# Designing a minibinder for a DnaB-like N-terminal domain

The target is a DNA helicase DnaB-like N-terminal domain-containing protein.

Target sequence: MNTPADPQLEYLRVPPHSIEAEQSVLGGLLLDNTAWDRIADVLVEEDFYRHDHRLIWHPIARLIGLARPADVITVYESLISAGKAEDSGGLAYLNPLAHNTPSAANIRRYAEIR

Starting binder: MSEKEIAARRLFEEVLEVIEKLEESKSPELREIGREYREVMEEAKDDLSKVDVVSLAFLKLLLEEILEEE

In silico complex, binder last:
């Protein structure tokens, strides 16, 4: 089966791993912790390909498991306390993760616009 | 079946359920989105062992957001 030529649909096909999918899941969780209930039973740290993403996943999972908010600020504070802030990319990476996560409107544009 | 394959199959089926709801939507735009993603899922089902669970989780969240906007 030939792959469609639309490059914006490429990351929506189910490849061995997708950096954009990892970014979107992490960003989505940072924006809305209730997304955890929809996907987190099946995800573990090792499912993430990027090391920095694995570092970011850990405090998200821990904070939500403690019934504490996981957002850019609290995750960053946790990474600082663990000595991992620089390896995770720090606020310079966490902020765009949360800000660039697709919304429903952006998502429809992804499916319709190349 | 490994734990990872069980998780991938479960997510795959959940994504198909959301796709079905999109295909039944009153919105022609959502019905088209559902058809496009059904095609993607049909291509992937032949080898779930190579399916990236993070990508499936992303797709589930993505399609659920689209559905809830309507």
């Amino acid at each position: 089966m030939n792959t469609p030529a639309d490059p914006q649909l490429e990351y929506l096909r189910v490849p061995p791993h997708s950096i954009e999918a990892e970014q979107s899941v992490l960003g989505g969780l940072l924006l809305d912790n209730t997304a955890w209930d929809r996907i987190a039973d099946v995800l573990v740290e090792e499912d993430f390909y990027r090391h920095d993403h694995r570092l970011i996943w850990h405090p998200i999972a821990r904070l939500i498991g403690l019934a504490r908010p996981a957002d850019v600020i609290t995750v960053y504070e946790s990474l600082i306390s663990a000595g991992k802030a620089e390896d995770s990319g720090g606020l310079a990476y966490l902020n765009p993760l949360a800000h660039n996560t697709p919304s429903a409107a952006n998502i429809r544009r992804y499916a319709e616009i190349r | 079946m490994s734990e990872k394959e069980i998780a991938a199959r479960r997510l795959f089926e959940e994504v198909l359920e959301v796709i079905e709801k999109l295909e039944e939507s009153k919105s022609p735009e959502l019905r088209e989105i559902g058809r496009e993603y059904r095609e993607v899922m049909e291509e992937a089902k032949d080898d779930l062992s190579k399916v990236d669970v993070v990508s499936l989780a992303f797709l589930k969240l993505l399609l659920e957001e689209i559905l809830e906007e309507e």

All structures and binding effects described here are computed, not measured.

## 1. How are the binder mutations Leu61 to Asp and Glu69 to Tyr expected to affect binding?

They are expected to diminish it, and the starting binder remains the working design. In its third helix, Leu61 rests against the target's Ala35, Arg38 and Ile39, and Glu69 against Ala104. The mutant cannot be placed reliably, perhaps because aspartate brings charge into a largely nonpolar contact.

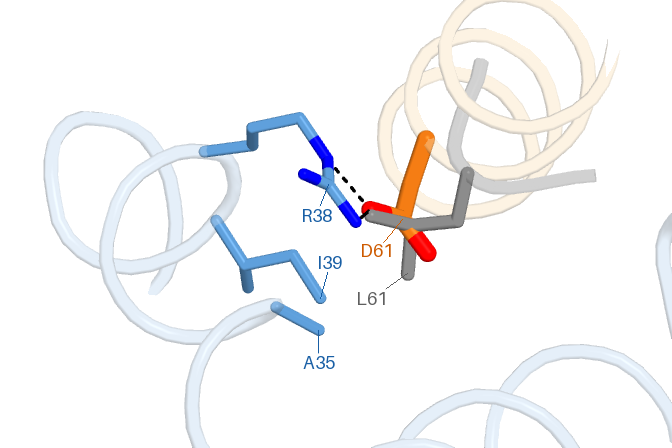
Leu61 to Asp beside target Ala35, Arg38 and Ile39, with the old side chain gray, the new orange and target residues blue. Here and below, any dashes link polar atoms that lie close in one sampled model; a bond that most other predictions lack is treated as absent in the text.

## 2. Do Ser27 to Asp and Glu32 to Arg strengthen the predicted hold?

No, it stays roughly where it was, and neither is kept. Both positions lacked steady contacts. Asp27, in a loop, now forms a salt bridge with target Arg108, and Arg32 hydrogen-bonds to the backbone of target Ala111. Such links may gain little over contact with water.

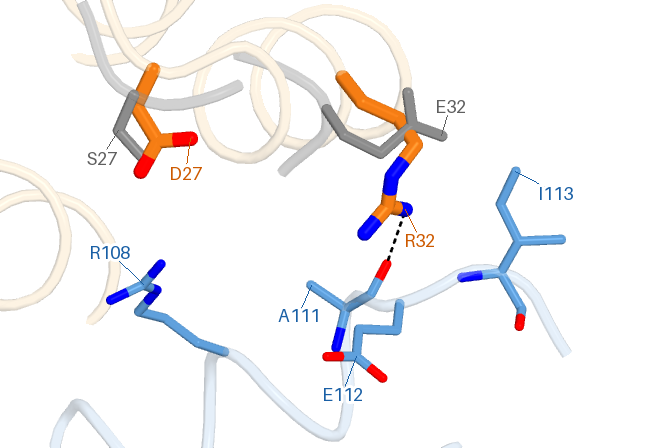
Ser27 to Asp and Glu32 to Arg, with target Arg108, Ala111, Glu112 and Ile113.

## 3. Would a mutant with Ser55 to Val and Glu69 to Met beat the working design?

Most likely, yes, and both are carried forward. Val55 brushes the target's Val14, Pro15, Ser18 and Ala21, as serine did, and adds His17. Met69 keeps the contact with target Ala104. Less polar side chains may suit these surfaces, and binder Glu29 also loses an unfavorable approach to target Glu112.

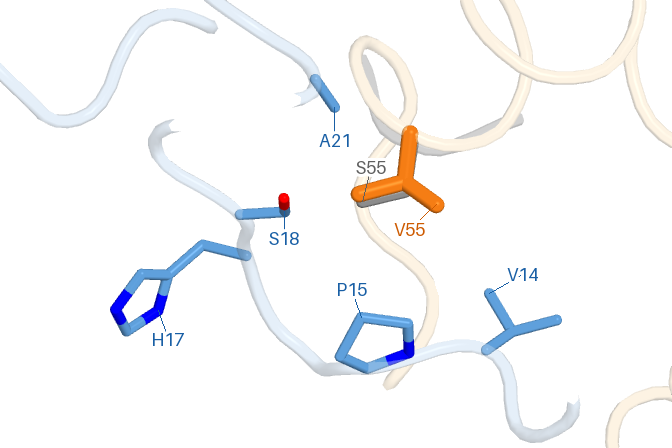
Ser55 to Val, with target Val14, Pro15, His17, Ser18 and Ala21.

## 4. How does the mutant with Arg10 to Leu and Phe58 to Leu stack up?

Its predicted binding falls behind, so it is dropped. Leu58 keeps phenylalanine's contacts with target Ala21, Ser24 and Tyr110 and adds Val25. In the first helix, Leu10 gives up arginine's salt bridge to target Asp41, and the binder shifts. The lost bridge is a plausible cause.

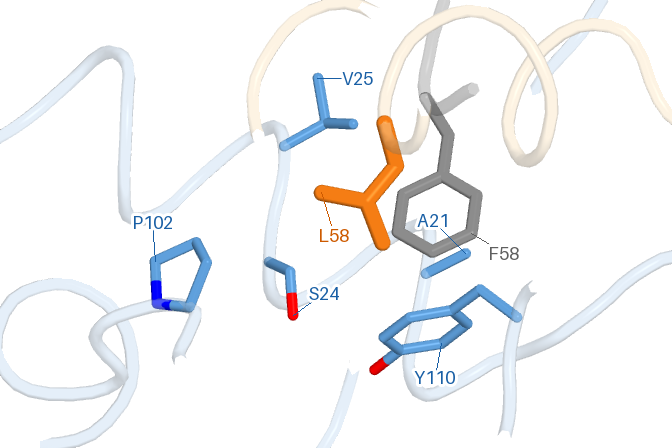
Phe58 to Leu, with target Ala21, Ser24, Val25, Pro102 and Tyr110.

## 5. Is the mutant with Glu29 to Val and Glu64 to Asp predicted to bind better?

No, it is predicted worse and is discarded. Position 29 trades a glancing contact with target Arg108 for one with Ala111. The shorter Asp64 still pairs with target Arg38, but binder Lys60 loses its packing and backbone hydrogen bond there. Either mutation could be responsible.

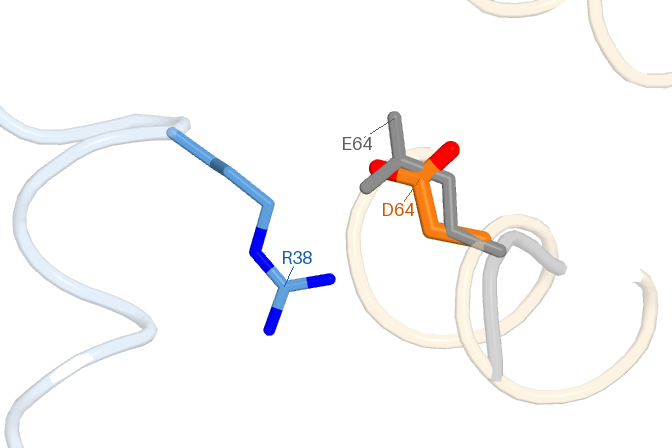
Glu64 to Asp near target Arg38, with the old binder laid onto the new pose.

## 6. What effect is expected from Glu32 to Arg, Leu59 to Phe and Glu65 to Asp?

They are expected to enhance binding, and all three join the working design. Positions 32 and 59 have no steady contact before or after. Glu65 only grazed target Pro102, whereas Asp65 forms a salt bridge with target Arg38, which also gains a hydrogen bond from the backbone of binder Leu61. This closer engagement may explain the gain, though no mutation is isolated.

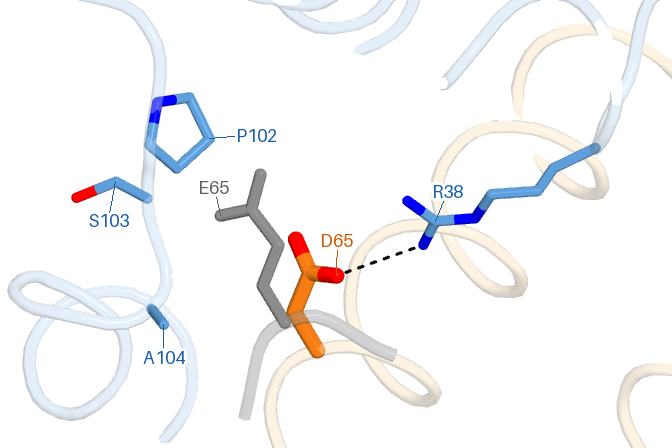
Glu65 to Asp, with target Arg38, Pro102, Ser103 and Ala104.

## 7. Do Leu11 to Phe, Leu61 to Tyr and Ile66 to Lys tighten the modelled grip?

No, it gets far weaker, and all are rejected. Leu11 lay against target Val42, Leu61 against Arg38 and Ile39, and Ile66 against Ile107. No dependable complex emerges for the mutant. The rings may be too bulky, or lysine too polar for an isoleucine partner.

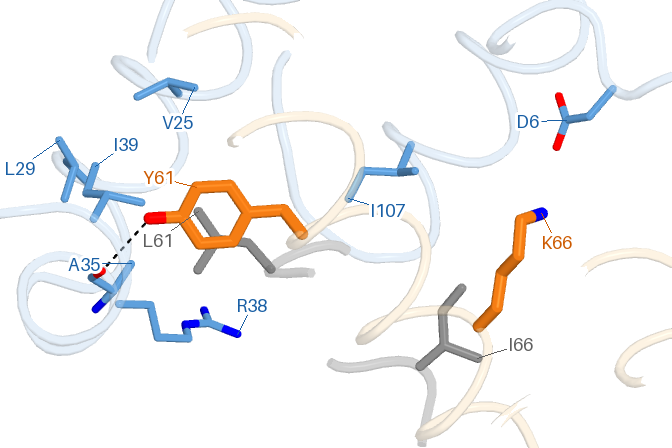
Leu61 to Tyr and Ile66 to Lys, with target residues including Arg38, Ile39 and Ile107.

## 8. If built, would a mutant with Asp52 to Gln and Leu61 to Val outdo the working design?

Probably not; it is predicted to fall far short and is set aside. Asp52, in a loop, sat against target Pro16 and His17, near the like-charged Glu22. Glutamine would remove that repulsion, yet the mutant's placement is uncertain. Valine may be too short to replace Leu61 against target Arg38 and Ile39.

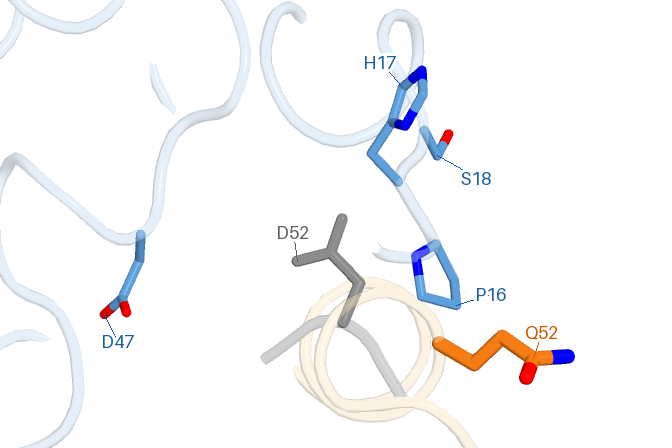
Asp52 to Gln near target Pro16, His17, Ser18 and Asp47, with the mutant laid onto the earlier design's pose.

## 9. Where does the mutant with Ala7 to Lys and Ala44 to Ile stand?

It comes out ahead in predicted binding and becomes the working design. Ala7 simply rested on target Val42. Lys7 keeps that contact, hydrogen-bonds to Val42's backbone and takes over binder Lys4's salt bridge with target Asp47. Position 44 has no steady contact either way, so lysine's long, charged side chain seems the likelier contributor.

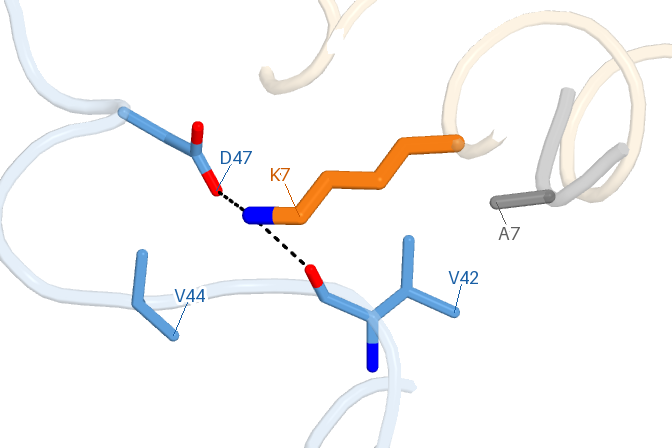
Ala7 to Lys, with target Val42, Val44 and Asp47.

## 10. Do Leu11 to Val and Arg32 to Glu make a better predicted binder?

No, a comparable one, so the working design stays. Val11 still touches target Val42, suggesting that a smaller nonpolar residue suffices, and position 32 remains free of steady contacts. Binder Arg10 exchanges its salt bridge to target Asp41 for a hydrogen bond to that residue's backbone.

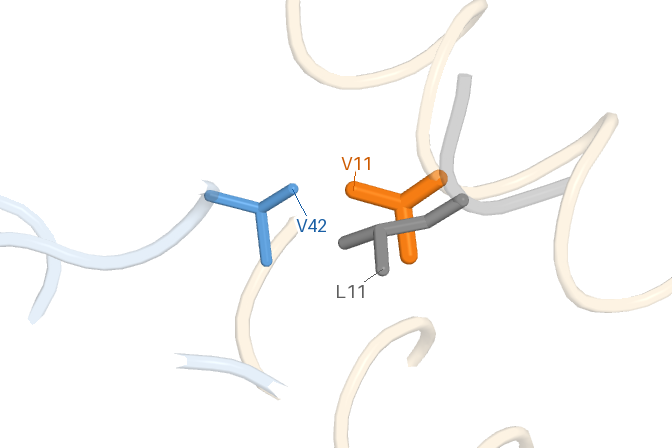
Leu11 to Val, with target Val42.

## 11. What are Ala57 to Glu and Phe59 to Met expected to do to binding?

They are expected to diminish it greatly and are not kept. Ala57 sat against target Leu43, while Phe59 had no steady partner. The mutant finds no trustworthy position, possibly because glutamate forces bulk and charge against the leucine.

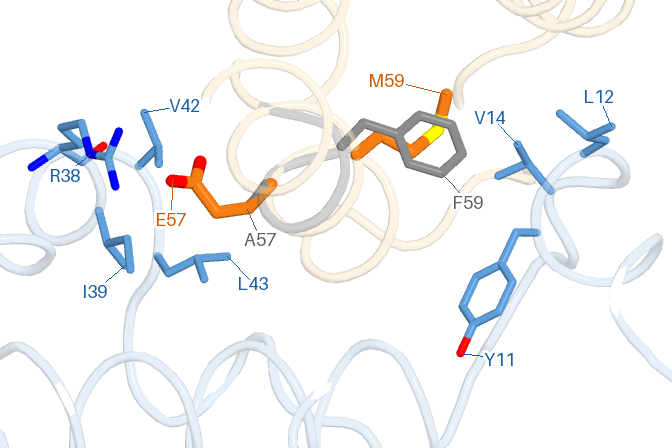
Ala57 to Glu and Phe59 to Met, with target residues including Val14, Ile39 and Leu43.

## 12. Do Ala57 to Arg and Lys60 to Glu strengthen predicted binding?

No, it weakens sharply, and both are dropped. Arg57 still touches target Leu43 and bonds to Asp41 and the backbone of Arg38, but approaches Arg38's positive charge. Position 60 swaps its hydrogen bond to that backbone for a salt bridge with Arg38. The binder shifts, and its Asp52 and Leu61 lose hydrogen bonds, again suggesting little room at 57.

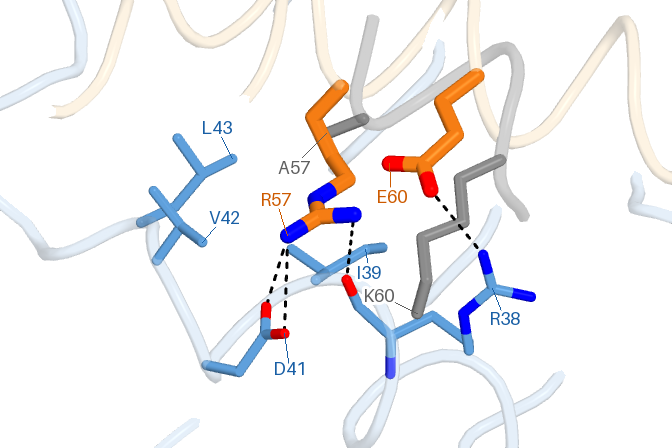
Ala57 to Arg and Lys60 to Glu, with target Arg38, Ile39, Asp41, Val42 and Leu43.

## 13. Would a mutant with Leu11 to Arg and Glu36 to Val surpass the working design?

Probably not; it is predicted to trail badly and is discarded. Leu11 covered target Val42, while Glu36 only skimmed target Ala111. The mutant's binding mode is unresolved. A long, charged arginine plausibly fits poorly where leucine and valine both serve.

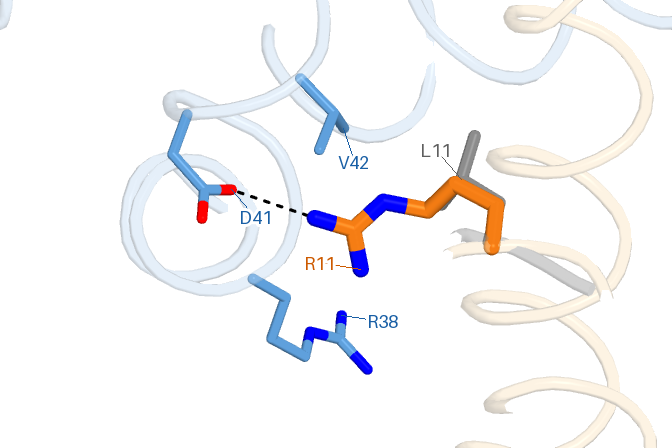
Leu11 to Arg, with target Arg38, Asp41 and Val42.

## 14. How does the mutant with Arg32 to Asp and Ile66 to Leu compare?

Predicted binding is roughly level, and neither is adopted. Leu66 meets target Ile107 as isoleucine did, with similar size and greasiness. Position 32 goes from no steady contact to a faint one with target Arg108.

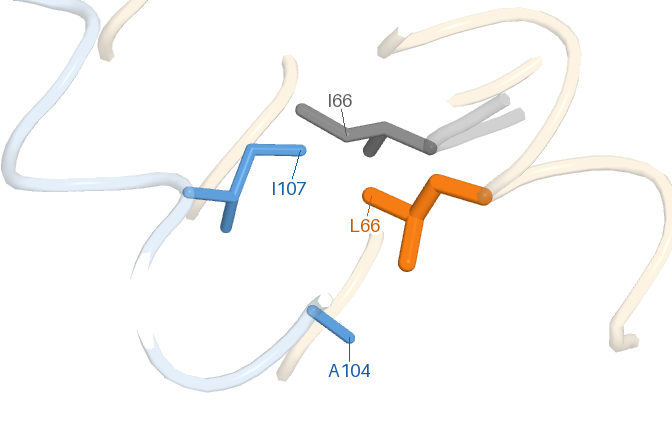
Ile66 to Leu, with target Ala104 and Ile107.

## 15. Is the mutant with Arg10 to Gly and Asp52 to Ala the better predicted binder?

No, it is predicted worse and is left behind. Gly10 loses arginine's contacts with target Asp41 and Val42, and may loosen the helix. Ala52 escapes repulsion from target Glu22 and touches His17, but trades aspartate's hydrogen bond to the Ser18 backbone for a backbone link with Pro16. As in mutant 4, losing Arg10 accompanies a decline.

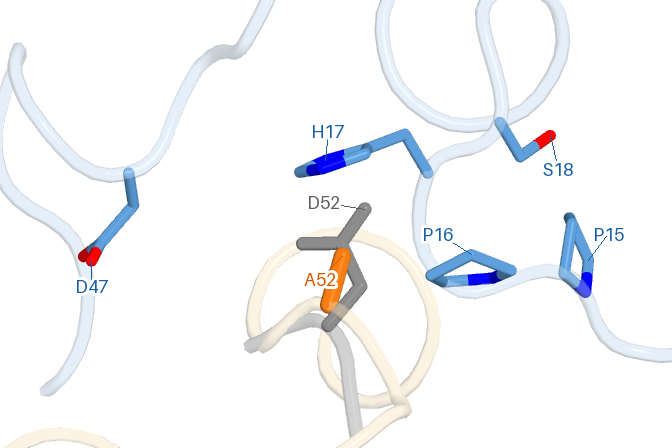
Asp52 to Ala, with target Pro15, Pro16, His17, Ser18 and Asp47.

## 16. How are Ser27 to Asp and Phe58 to Leu expected to change binding?

They are expected to enhance it, and both are carried forward. Position 27 has no steady contact before or after. Leu58 keeps target Ala21 and Ser24, leaves Pro102 and Tyr110, and gains Val25, perhaps fitting this helix face better. That points to the loss of Arg10 as mutant 4's problem, though the backgrounds differ.

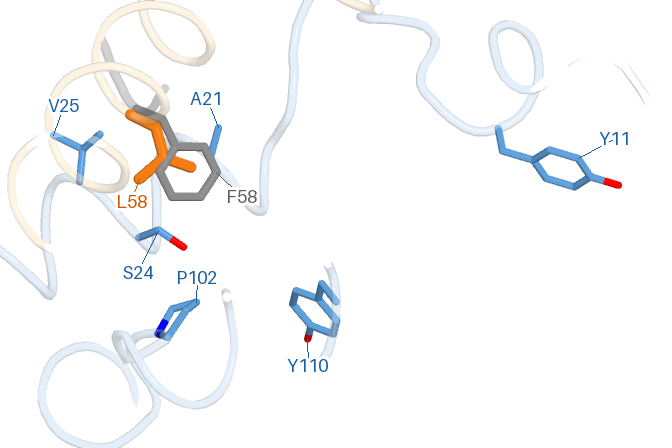
Phe58 to Leu, with target residues including Ala21, Ser24, Val25 and Tyr110.

## 17. Do Glu29 to Val and Glu36 to Ile firm up the predicted hold?

No, it gets weaker, and neither is kept. Both second-helix positions lacked steady contacts. Val29 now meets target Ala111 and Glu112, Ile36 meets target Gln8 and Leu12, and the binder shifts. The added contacts do not explain the decline, though mutant 5 also carried Val29 and fell behind.

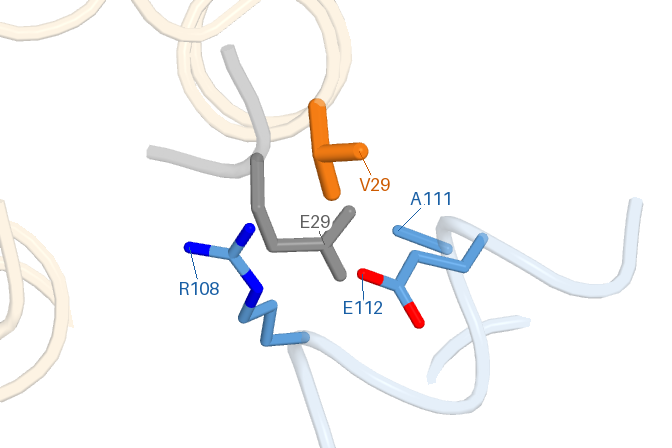
Glu29 to Val, with target Arg108, Ala111 and Glu112.

## What does this target want from a binder?

Mutant 16 is the best design, predicted to bind far better than the start, with a confidently modelled interface.

Final binder: MSEKEIKARRLFEEVLEVIEKLEESKDPELRRIGREYREVMEEIKDDLSKVDVVVLALFKLLLEDILEME

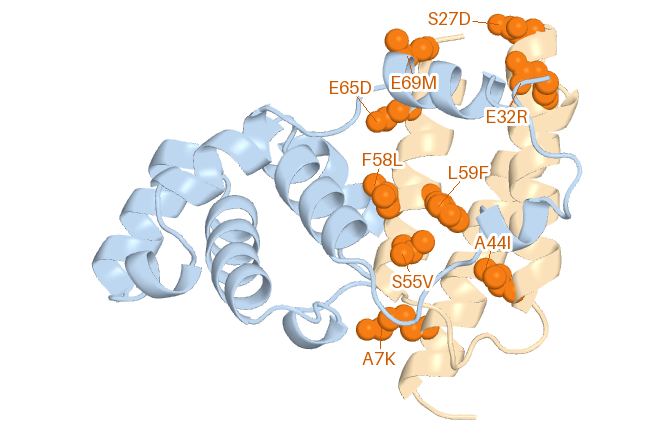
The final complex, with the target pale blue, the binder pale orange and side chains that differ from the start as orange spheres.

The predictions favor a third helix with compact nonpolar side chains: Val54, Val55 and Leu58 around target Ala21, Ala57 against Leu43, and Leu61 against Arg38 and Ile39. Beside them, binder Glu64 and Asp65 pair with target Arg38, and Lys60 bonds to its backbone. The loop residue Asp52 holds target Pro16, His17 and Ser18. In the first helix, the predictions favor lysine at 7 to reach target Asp47, leucine or valine at 11 against Val42, and keeping Arg10.

They disfavor mutants that replace Leu61, put large charged residues at 57 or bulky ones at 11, or carry valine at 29, while position 32 appears to tolerate either charge. Extra contacts that come with a shifted binder bring no predicted gain. Because every mutant combines mutations, these preferences for single positions remain inferences.